# Reshaping a minibinder for a LuxR family regulator

The target is a LuxR family transcriptional regulator from Mycobacteriales, and the sequence used here may represent just one domain of it.

Target sequence: MRRPEVLPGPRPELSEREVEVLIAWLACDSKREVTERLFLADSTVSTYIQRVRSKYDAVGRPARTKVRLLIRAVEDGYIGLDDL

Starting minibinder, 67 residues: DDDDEDVSDFAERRARFLRILRRMFAREIERGEIDDGDAEELAAEMRAFIRRLERLAERAERRARRR

Modelled complex:
């Protein structure tokens, strides 16, 4: 057991919009930059991110922080190295 | 354009991505968004993920040599 199983468990089904919002939210260093790039209110961004968190929780791979969300999404193939 | 080298380009993109990941981790710690015990677990997960990405980059480099 030198490393965990490389492949994560079941990946959640994220919509294209959820992935788009997740990528932008992770790529921005400030909340202001997020709202400017997405043309979305903070509350709308929060709603999408909470949906993504709930979907990861439902498949037994909770990810409450940005870092865990990013790791999970890359492992699942939703986010590429160039998306940020 | 057709002048890029996929292998070295991948390593550069990986390095940029890892800088973003580490900066994100540092900011969450500075803001107190991660408990101390959770931070140690997360750091270990990050290290394992980073090592996995490094191994994938090395394998991509070896495969590209067959060109």
């Amino acid at each position: 057991m030198r490393r965990p199983e490389v492949l994560p468990g079941p990946r959640p089904e994220l919509s294209e919009r959820e992935v788009e919002v997740l990528i932008a939210w992770l790529a921005c260093d400030s909340k202001r930059e997020v709202t400017e790039r997405l043309f979305l209110a903070d509350s709308t961004v929060s709603t999408y991110i909470q949906r993504v968190r709930s979907k990861y929780d439902a498949v037994g791979r909770p990810a409450r922080t940005k870092v865990r969300l990013l790791i999970r999404a890359v492992e699942d193939g939703y986010i590429g190295l160039d998306d940020l | 354009d057709d002048d890029d080298e996929d292998v070295s380009d991948f390593a550069e993109r990986r390095a940029r991505f890892l800088r973003i990941l580490r900066r994100m981790f540092a900011r969450e710690i500075e803001r107190g968004e991660i408990d101390d015990g959770d931070a140690e677990e997360l750091a270990a997960e990050m290290r394992a993920f980073i090592r996995r990405l490094e191994r994938l980059a090395e394998r991509a480099e070896r495969r590209a040599r067959r060109r």

The target's site centres on a helix that presents hydrophobic Val67, Leu70, Ile71 and Val74 among charged Lys66, Arg68, Arg72 and Glu75. Target loops flank it, with Arg64 and Thr65 at one end and Leu81, Asp82 and Leu84 at the other. The binder meets this surface with two helices joined by a loop.

All structures and binding effects described here are computed predictions, not measurements. Each candidate is made from the running best, initially the starting design, and compared with it.

## Candidate 1: p.Asp4Met

The replacement p.Asp4Met is predicted to leave binding about the same. Near the beginning of the binder's first helix, neither aspartate nor methionine keeps a stable contact with the target, which probably explains why trading charge for hydrophobicity matters so little. The starting design remains the running best.

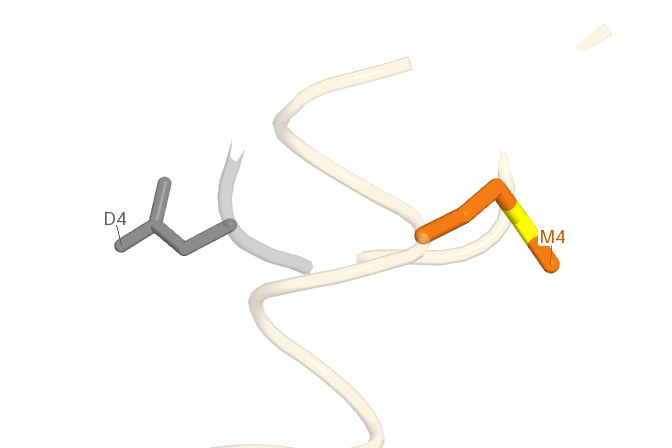
The p.Asp4Met replacement, with the old binder overlaid on the new pose, the old side chain gray and the new one orange; target residues, blue in close-ups, are too distant to be drawn here. Throughout, dashed lines are the polar contacts of just the one model drawn; the text counts only contacts that most of the models share.

## Candidate 2: p.Phe49Leu

In the second helix, p.Phe49Leu is predicted to impair binding. The phenylalanine ring lies against target Ile71, Val74 and Glu75, whereas the smaller leucine misses Glu75. Binder Arg52 also loses its salt bridge to target Glu75, and binder Glu28 stops resting against target Lys66. The cost may therefore come from disturbances beyond the replaced residue. The candidate is set aside.

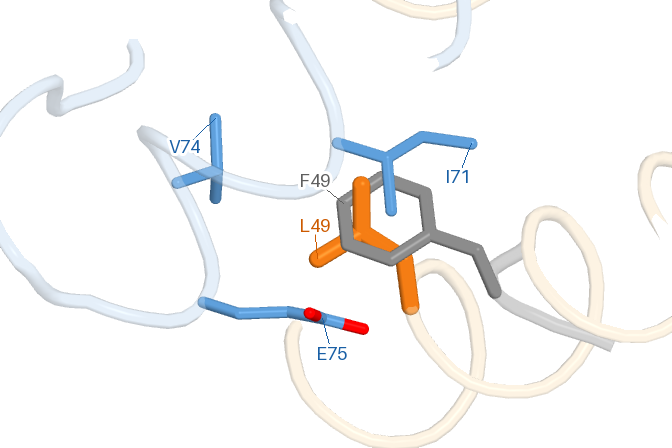
The p.Phe49Leu replacement beside target Ile71, Val74 and Glu75.

## Candidate 3: p.Arg13Tyr/p.Met24Phe/p.Glu41Asp/p.Phe49Met

Together, p.Arg13Tyr/p.Met24Phe/p.Glu41Asp/p.Phe49Met are predicted to impair binding severely. No reliable bound arrangement emerges, so only the old contacts offer clues. Tyrosine cannot reproduce the salt bridge from binder Arg13 to target Asp82, and a rigid ring may fit poorly where flexible binder Met24 nestles among target Leu26, Lys66, Val67 and Leu70. No replacement can be blamed individually, and none is kept.

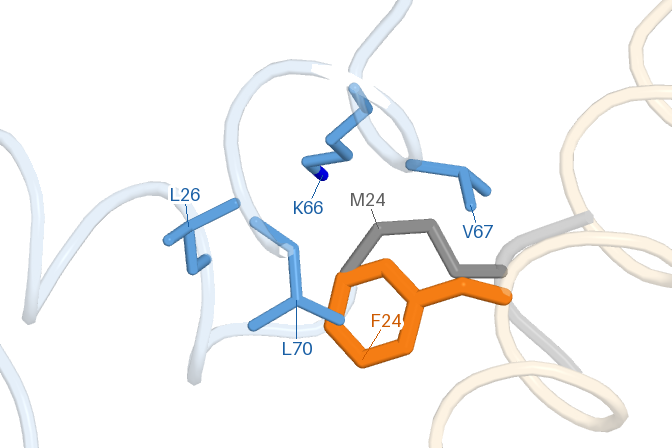
The p.Met24Phe replacement with target Leu26, Lys66, Val67 and Leu70.

## Candidate 4: p.Leu42Ile

The second-helix replacement p.Leu42Ile is predicted to improve binding. Both isomers contact target Val67 and Arg68, but isoleucine branches closer to the backbone. Around it, binder Glu28 gains a hydrogen bond to the backbone of target Val67, and binder Glu41 takes over from binder Asp38 in pairing with target Arg68. The altered shape plausibly seats the helices better. This candidate becomes the running best.

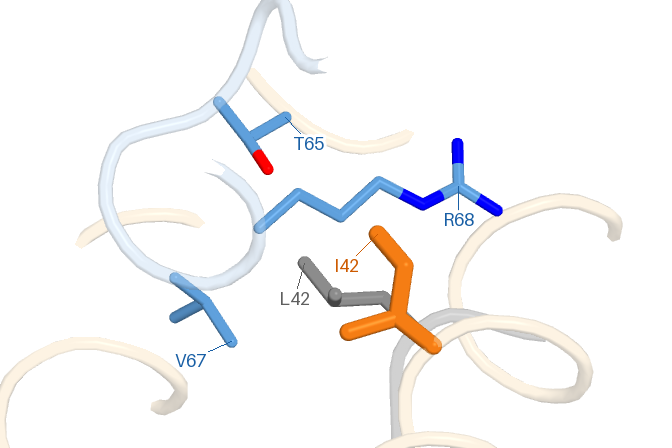
The p.Leu42Ile replacement near target Thr65, Val67 and Arg68.

## Candidate 5: p.Phe17Tyr/p.Glu33Ser/p.Glu45Leu/p.Arg52Ala

The combination p.Phe17Tyr/p.Glu33Ser/p.Glu45Leu/p.Arg52Ala is predicted to impair binding greatly, and the binder's placement becomes uncertain. Tyrosine brings a hydroxyl to where binder Phe17 meets nonpolar target Leu70, Val74 and Leu81. The binder also gives up the charges that link its Glu45 to target Arg68 and Arg72, and its Arg52 to target Glu75. Any of these changes could contribute, and candidate 4 stays the running best.

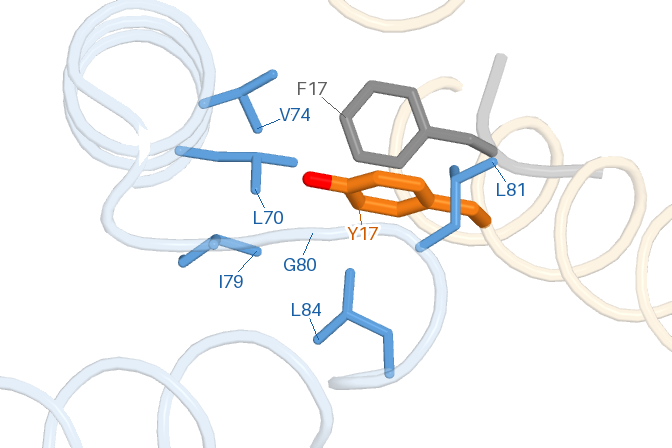
The p.Phe17Tyr replacement among target residues including Leu70, Val74, Leu81 and Leu84.

## Candidate 6: p.Ser8Ala/p.Glu33Ile/p.Asp38Glu/p.Phe49Leu

As a group, p.Ser8Ala/p.Glu33Ile/p.Asp38Glu/p.Phe49Leu are predicted to improve binding. In the binder's loop, Glu33 only grazes target Thr65, whereas Ile33 settles against it and makes a backbone hydrogen bond with target Arg64. In the second helix, Glu38, one methylene longer than the unengaged aspartate, forms salt bridges with target Arg64 and Arg68. Binder position 8 has no lasting contact before or after.

Binder Leu49 again misses target Glu75, and binder Arg52 swaps its salt bridge with that residue for a hydrogen bond to its backbone. Binder Glu45 and Leu53 newly meet target Ile71 and Leu81, respectively, while binder Met46 leaves target Val67. The contacts around target Arg64 are a plausible source of the gain, though this candidate isolates no single replacement. All four are carried forward in the new running best.

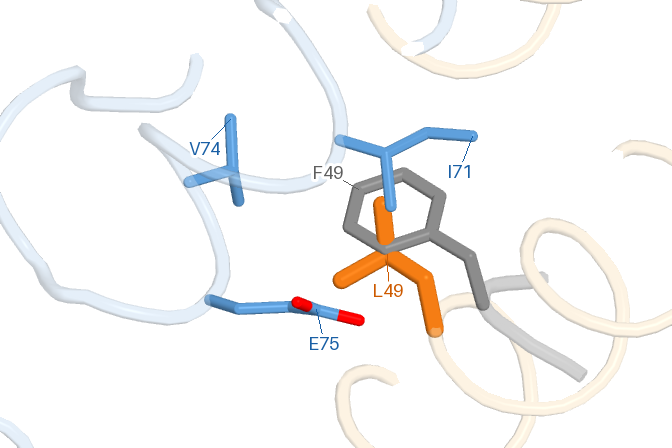
The p.Phe49Leu replacement facing target Ile71, Val74 and Glu75.

## Candidate 7: p.Arg14Leu

With p.Arg14Leu, predicted binding hardly changes. Leucine in the first helix rests against target Leu81, which arginine only brushes. However, binder Leu53 loses its contact with that same residue, and binder Arg52 its hydrogen bond to target Glu75. Gain and losses may cancel, and the replacement is not kept.

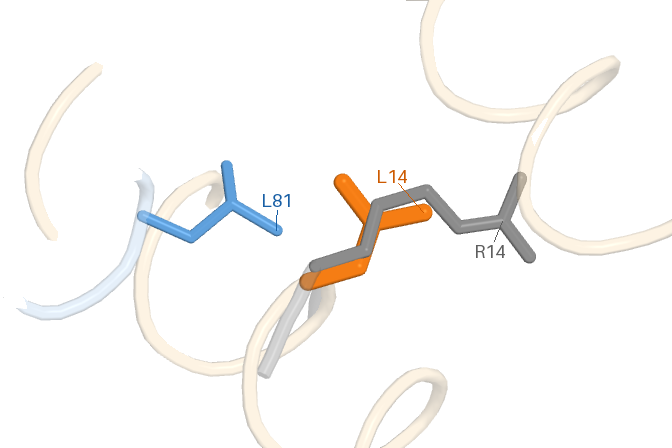
The p.Arg14Leu replacement next to target Leu81.

## Candidate 8: p.Arg13Lys

The first-helix replacement p.Arg13Lys is predicted to have little effect on binding. Like arginine, lysine lies against target Asp82 and forms a salt bridge with it. A long, positively charged side chain appears sufficient for this contact. The running best retains Arg13.

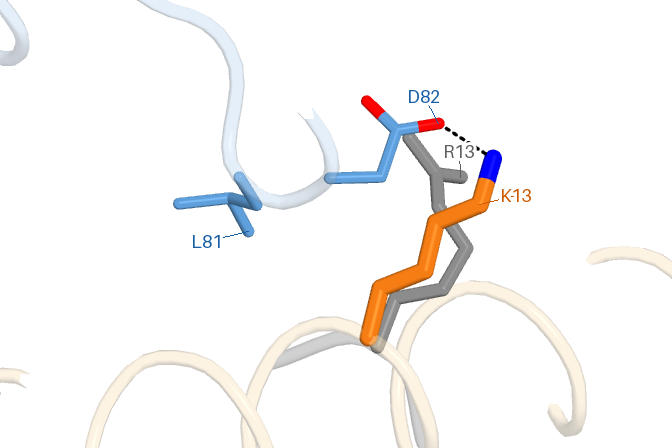
The p.Arg13Lys replacement with target Leu81 and Asp82.

## Candidate 9: p.Leu49Phe

Restoring the ring through p.Leu49Phe leaves predicted binding essentially level. Phenylalanine regains target Glu75 and binder Met46 returns to target Val67, but binder Glu45 parts from target Ile71 and binder Arg52 loses its hydrogen bond to target Glu75.

Compare candidate 2, where phenylalanine is favored over leucine. Its advantage evidently depends on the surrounding sequence, perhaps because here its return does not restore the salt bridge made by binder Arg52. Leu49 stays in the running best.

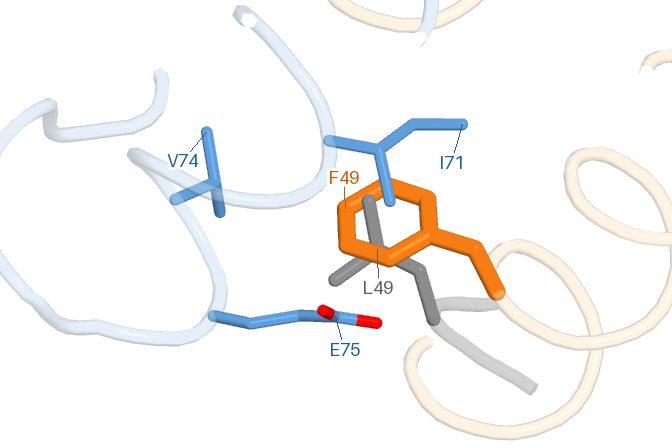
The p.Leu49Phe replacement beside target Ile71, Val74 and Glu75.

## Candidate 10: p.Arg52Leu

Binding is predicted to be much the same after p.Arg52Leu. This second-helix arginine donates a hydrogen bond to the backbone of target Glu75, while leucine finds no steady partner. The bond seems dispensable, possibly because water can substitute for it. The running best is unchanged.

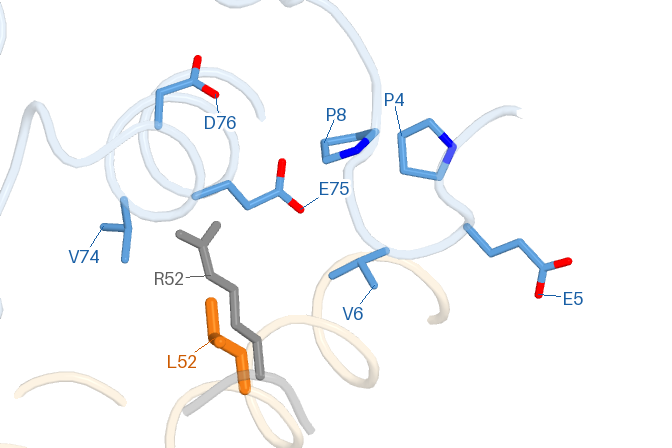
The p.Arg52Leu replacement with target residues including Val6, Pro8, Val74 and Glu75.

## Candidate 11: p.Phe10Arg

For p.Phe10Arg, the prediction is no appreciable change in binding. The first-helix phenylalanine leans on target Leu81, and arginine makes no persistent contact. Binder Phe17 and Leu53 also cover that leucine, which may make the ring redundant. The replacement is not adopted.

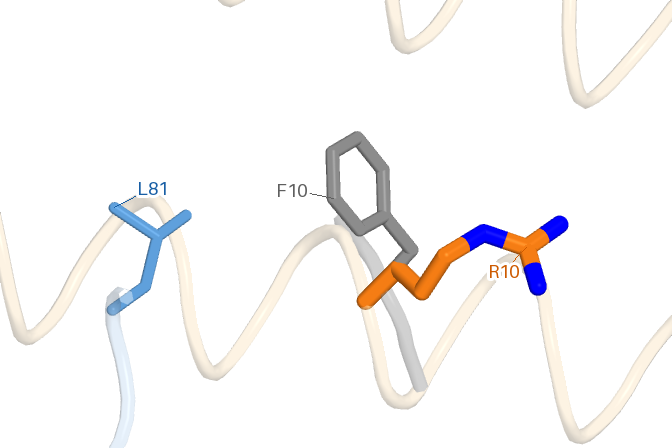
The p.Phe10Arg replacement near target Leu81.

## Candidate 12: p.Met24Tyr

In the first helix, p.Met24Tyr is predicted to impair binding. Tyrosine preserves methionine's contacts with target Lys66, Val67 and Leu70 and adds a hydrogen bond to the backbone of target Leu26. Binder Glu28 also gains interactions with target Thr65 and Val67. These contacts do not explain the decline, although a bulky, rigid ring might introduce strain that methionine avoids. The binder keeps Met24.

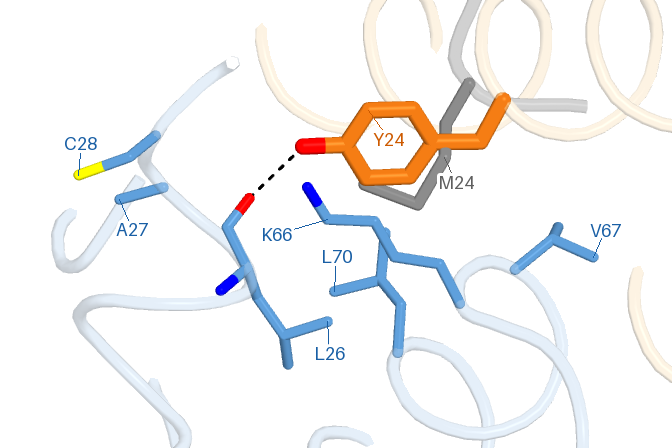
The p.Met24Tyr replacement amid target residues including Leu26, Lys66, Val67 and Leu70.

## Candidate 13: p.Glu41Tyr

Predicted binding holds steady with p.Glu41Tyr. A salt bridge from the second helix to target Arg68 gives way to a glancing touch. Elsewhere, binder Met46 regains target Val67 and binder Arg52 releases target Glu75. Binder Glu38 and Glu45 still pair with target Arg68, probably cushioning the loss. The running best stays as it is.

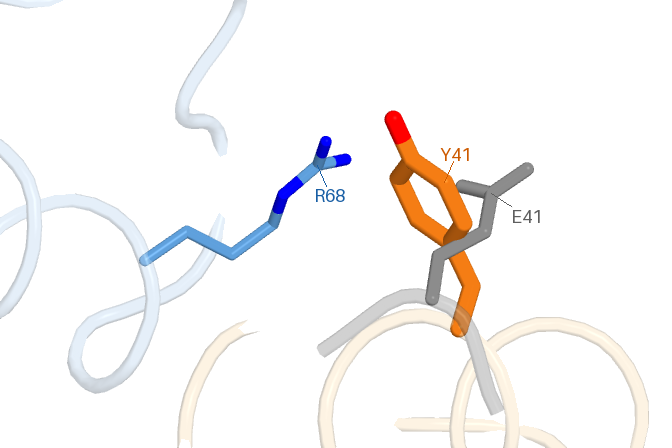
The p.Glu41Tyr replacement alongside target Arg68.

## Candidate 14: p.Arg52Tyr

The replacement p.Arg52Tyr is predicted to be roughly neutral for binding. Tyrosine forfeits the hydrogen bond to the backbone of target Glu75 and merely skims target Val6. As with candidate 10, this suggests that the position contributes little in the running best, which keeps its arginine.

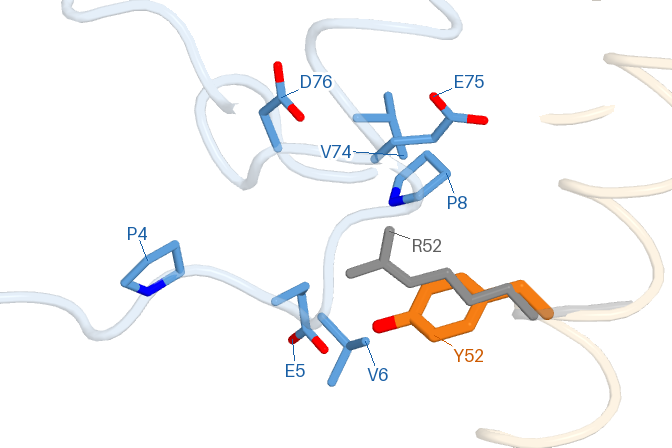
The p.Arg52Tyr replacement with target residues including Val6, Pro8 and Glu75.

## Candidate 15: p.Arg13Lys/p.Phe25Tyr/p.Leu49Asp/p.Leu56Val

Combining p.Arg13Lys/p.Phe25Tyr/p.Leu49Asp/p.Leu56Val is predicted to impair binding sharply, leaving no trustworthy model of the complex. In the binder, Lys13 is tolerated alone and Leu56 has no stable target contact to lose. Suspicion falls on binder Asp49, which puts a charge where leucine meets target Ile71 and Val74, since taking a carboxylate out of water is costly. The hydroxyl added to binder Phe25, a partner of target Val67, could also contribute. The whole set is discarded.

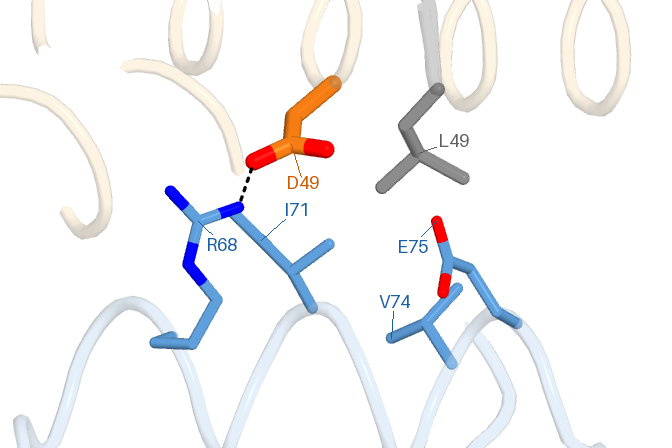
The p.Leu49Asp replacement with target Arg68, Ile71, Val74 and Glu75.

## Candidate 16: p.Phe17Trp/p.Arg27Lys/p.Glu38Gln/p.Arg59Tyr

The set p.Phe17Trp/p.Arg27Lys/p.Glu38Gln/p.Arg59Tyr is predicted to impair binding by a wide margin. The larger binder Trp17 keeps target Val74 and Leu81 but exchanges Leu70 for Leu84. Neutral binder Gln38 loses the salt bridges to target Arg64 and Arg68. Binder Lys27 preserves a salt bridge with target Asp29, and binder position 59 remains unengaged.

The hydrogen bonds from binder Ile33 and Arg52 also vanish, as does the contact between binder Glu45 and target Ile71. Extra bulk and lost charge pairing are both plausible causes, but they cannot be separated. Nothing is carried forward.

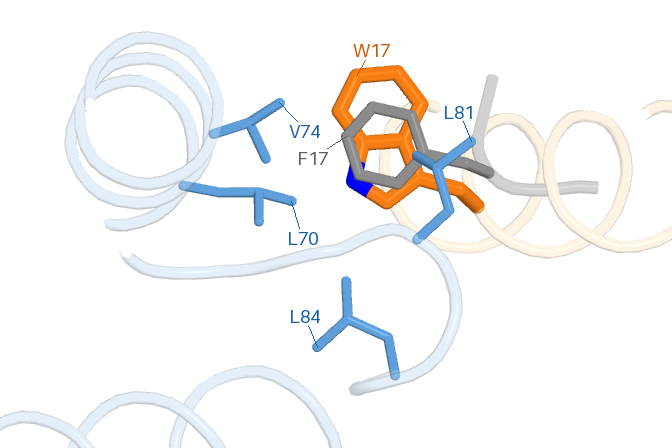
The p.Phe17Trp replacement among target Leu70, Val74, Leu81 and Leu84.

## Candidate 17: p.Glu28Met

Late in the first helix, p.Glu28Met is predicted to impair binding. Glutamate lies against target Thr65 and Lys66 and accepts hydrogen bonds from the backbone of target Lys66 and Val67. Methionine touches target Thr65 and Val67 but makes no such bonds. Binder Leu21 and Phe25 also lose hold of target Leu70 and Val67, respectively, suggesting that the glutamate anchors the neighboring hydrophobic face. The replacement is dropped.

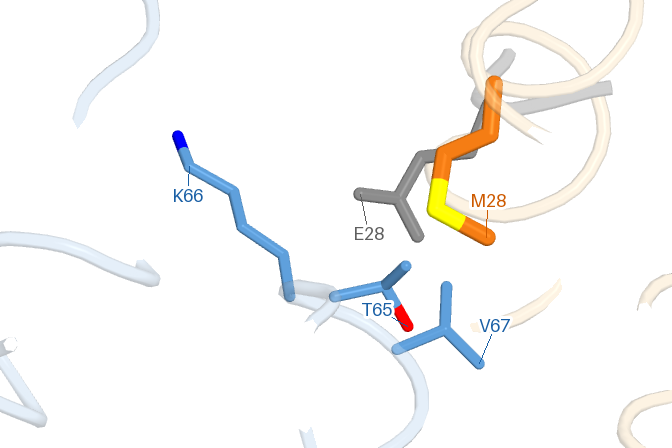
The p.Glu28Met replacement beside target Thr65, Lys66 and Val67.

## The resulting design

The overall best is candidate 6, which carries p.Ser8Ala/p.Glu33Ile/p.Asp38Glu/p.Leu42Ile/p.Phe49Leu. Together these replacements are predicted to improve binding greatly over the starting design, and the interface is modelled with confidence.

Final sequence: DDDDEDVADFAERRARFLRILRRMFAREIERGIIDDGEAEEIAAEMRALIRRLERLAERAERRARRR

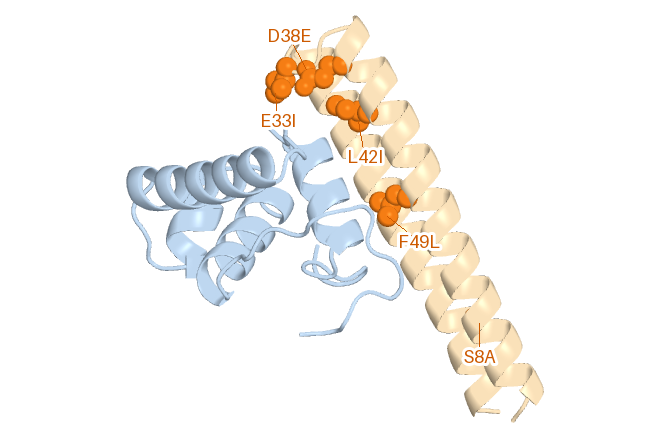
The whole final complex, with the target pale blue, the binder pale orange and the side chains that differ from the start as orange spheres.

## What this target wants from a binder

The predictions favor a hydrophobic face, built around binder Phe17, Leu21, Met24, Phe25, Ile42 and Leu49, over target Val67, Leu70, Ile71 and Val74. In the binder, isoleucine is preferred to leucine at 42 and methionine to tyrosine at 24, while either leucine or phenylalanine serves at 49 in the final sequence.

They also favor polar anchors near the start of the target helix: binder Glu28 against its backbone and, on evidence from combined replacements only, binder Ile33 beside target Thr65 and binder Glu38 and Glu45 facing the target's arginines. Binder position 13 accepts arginine or lysine, and positions 4, 10, 14, 41 and 52 tolerate the single replacements tried.

The predictions argue against removing the binder's hydrogen-bond acceptor at 28 or placing an aromatic ring at 24. Less certainly, because these changes occur only in groups, they disfavor a larger or more polar ring at 17, a neutral residue at 38 and a negative charge at 49.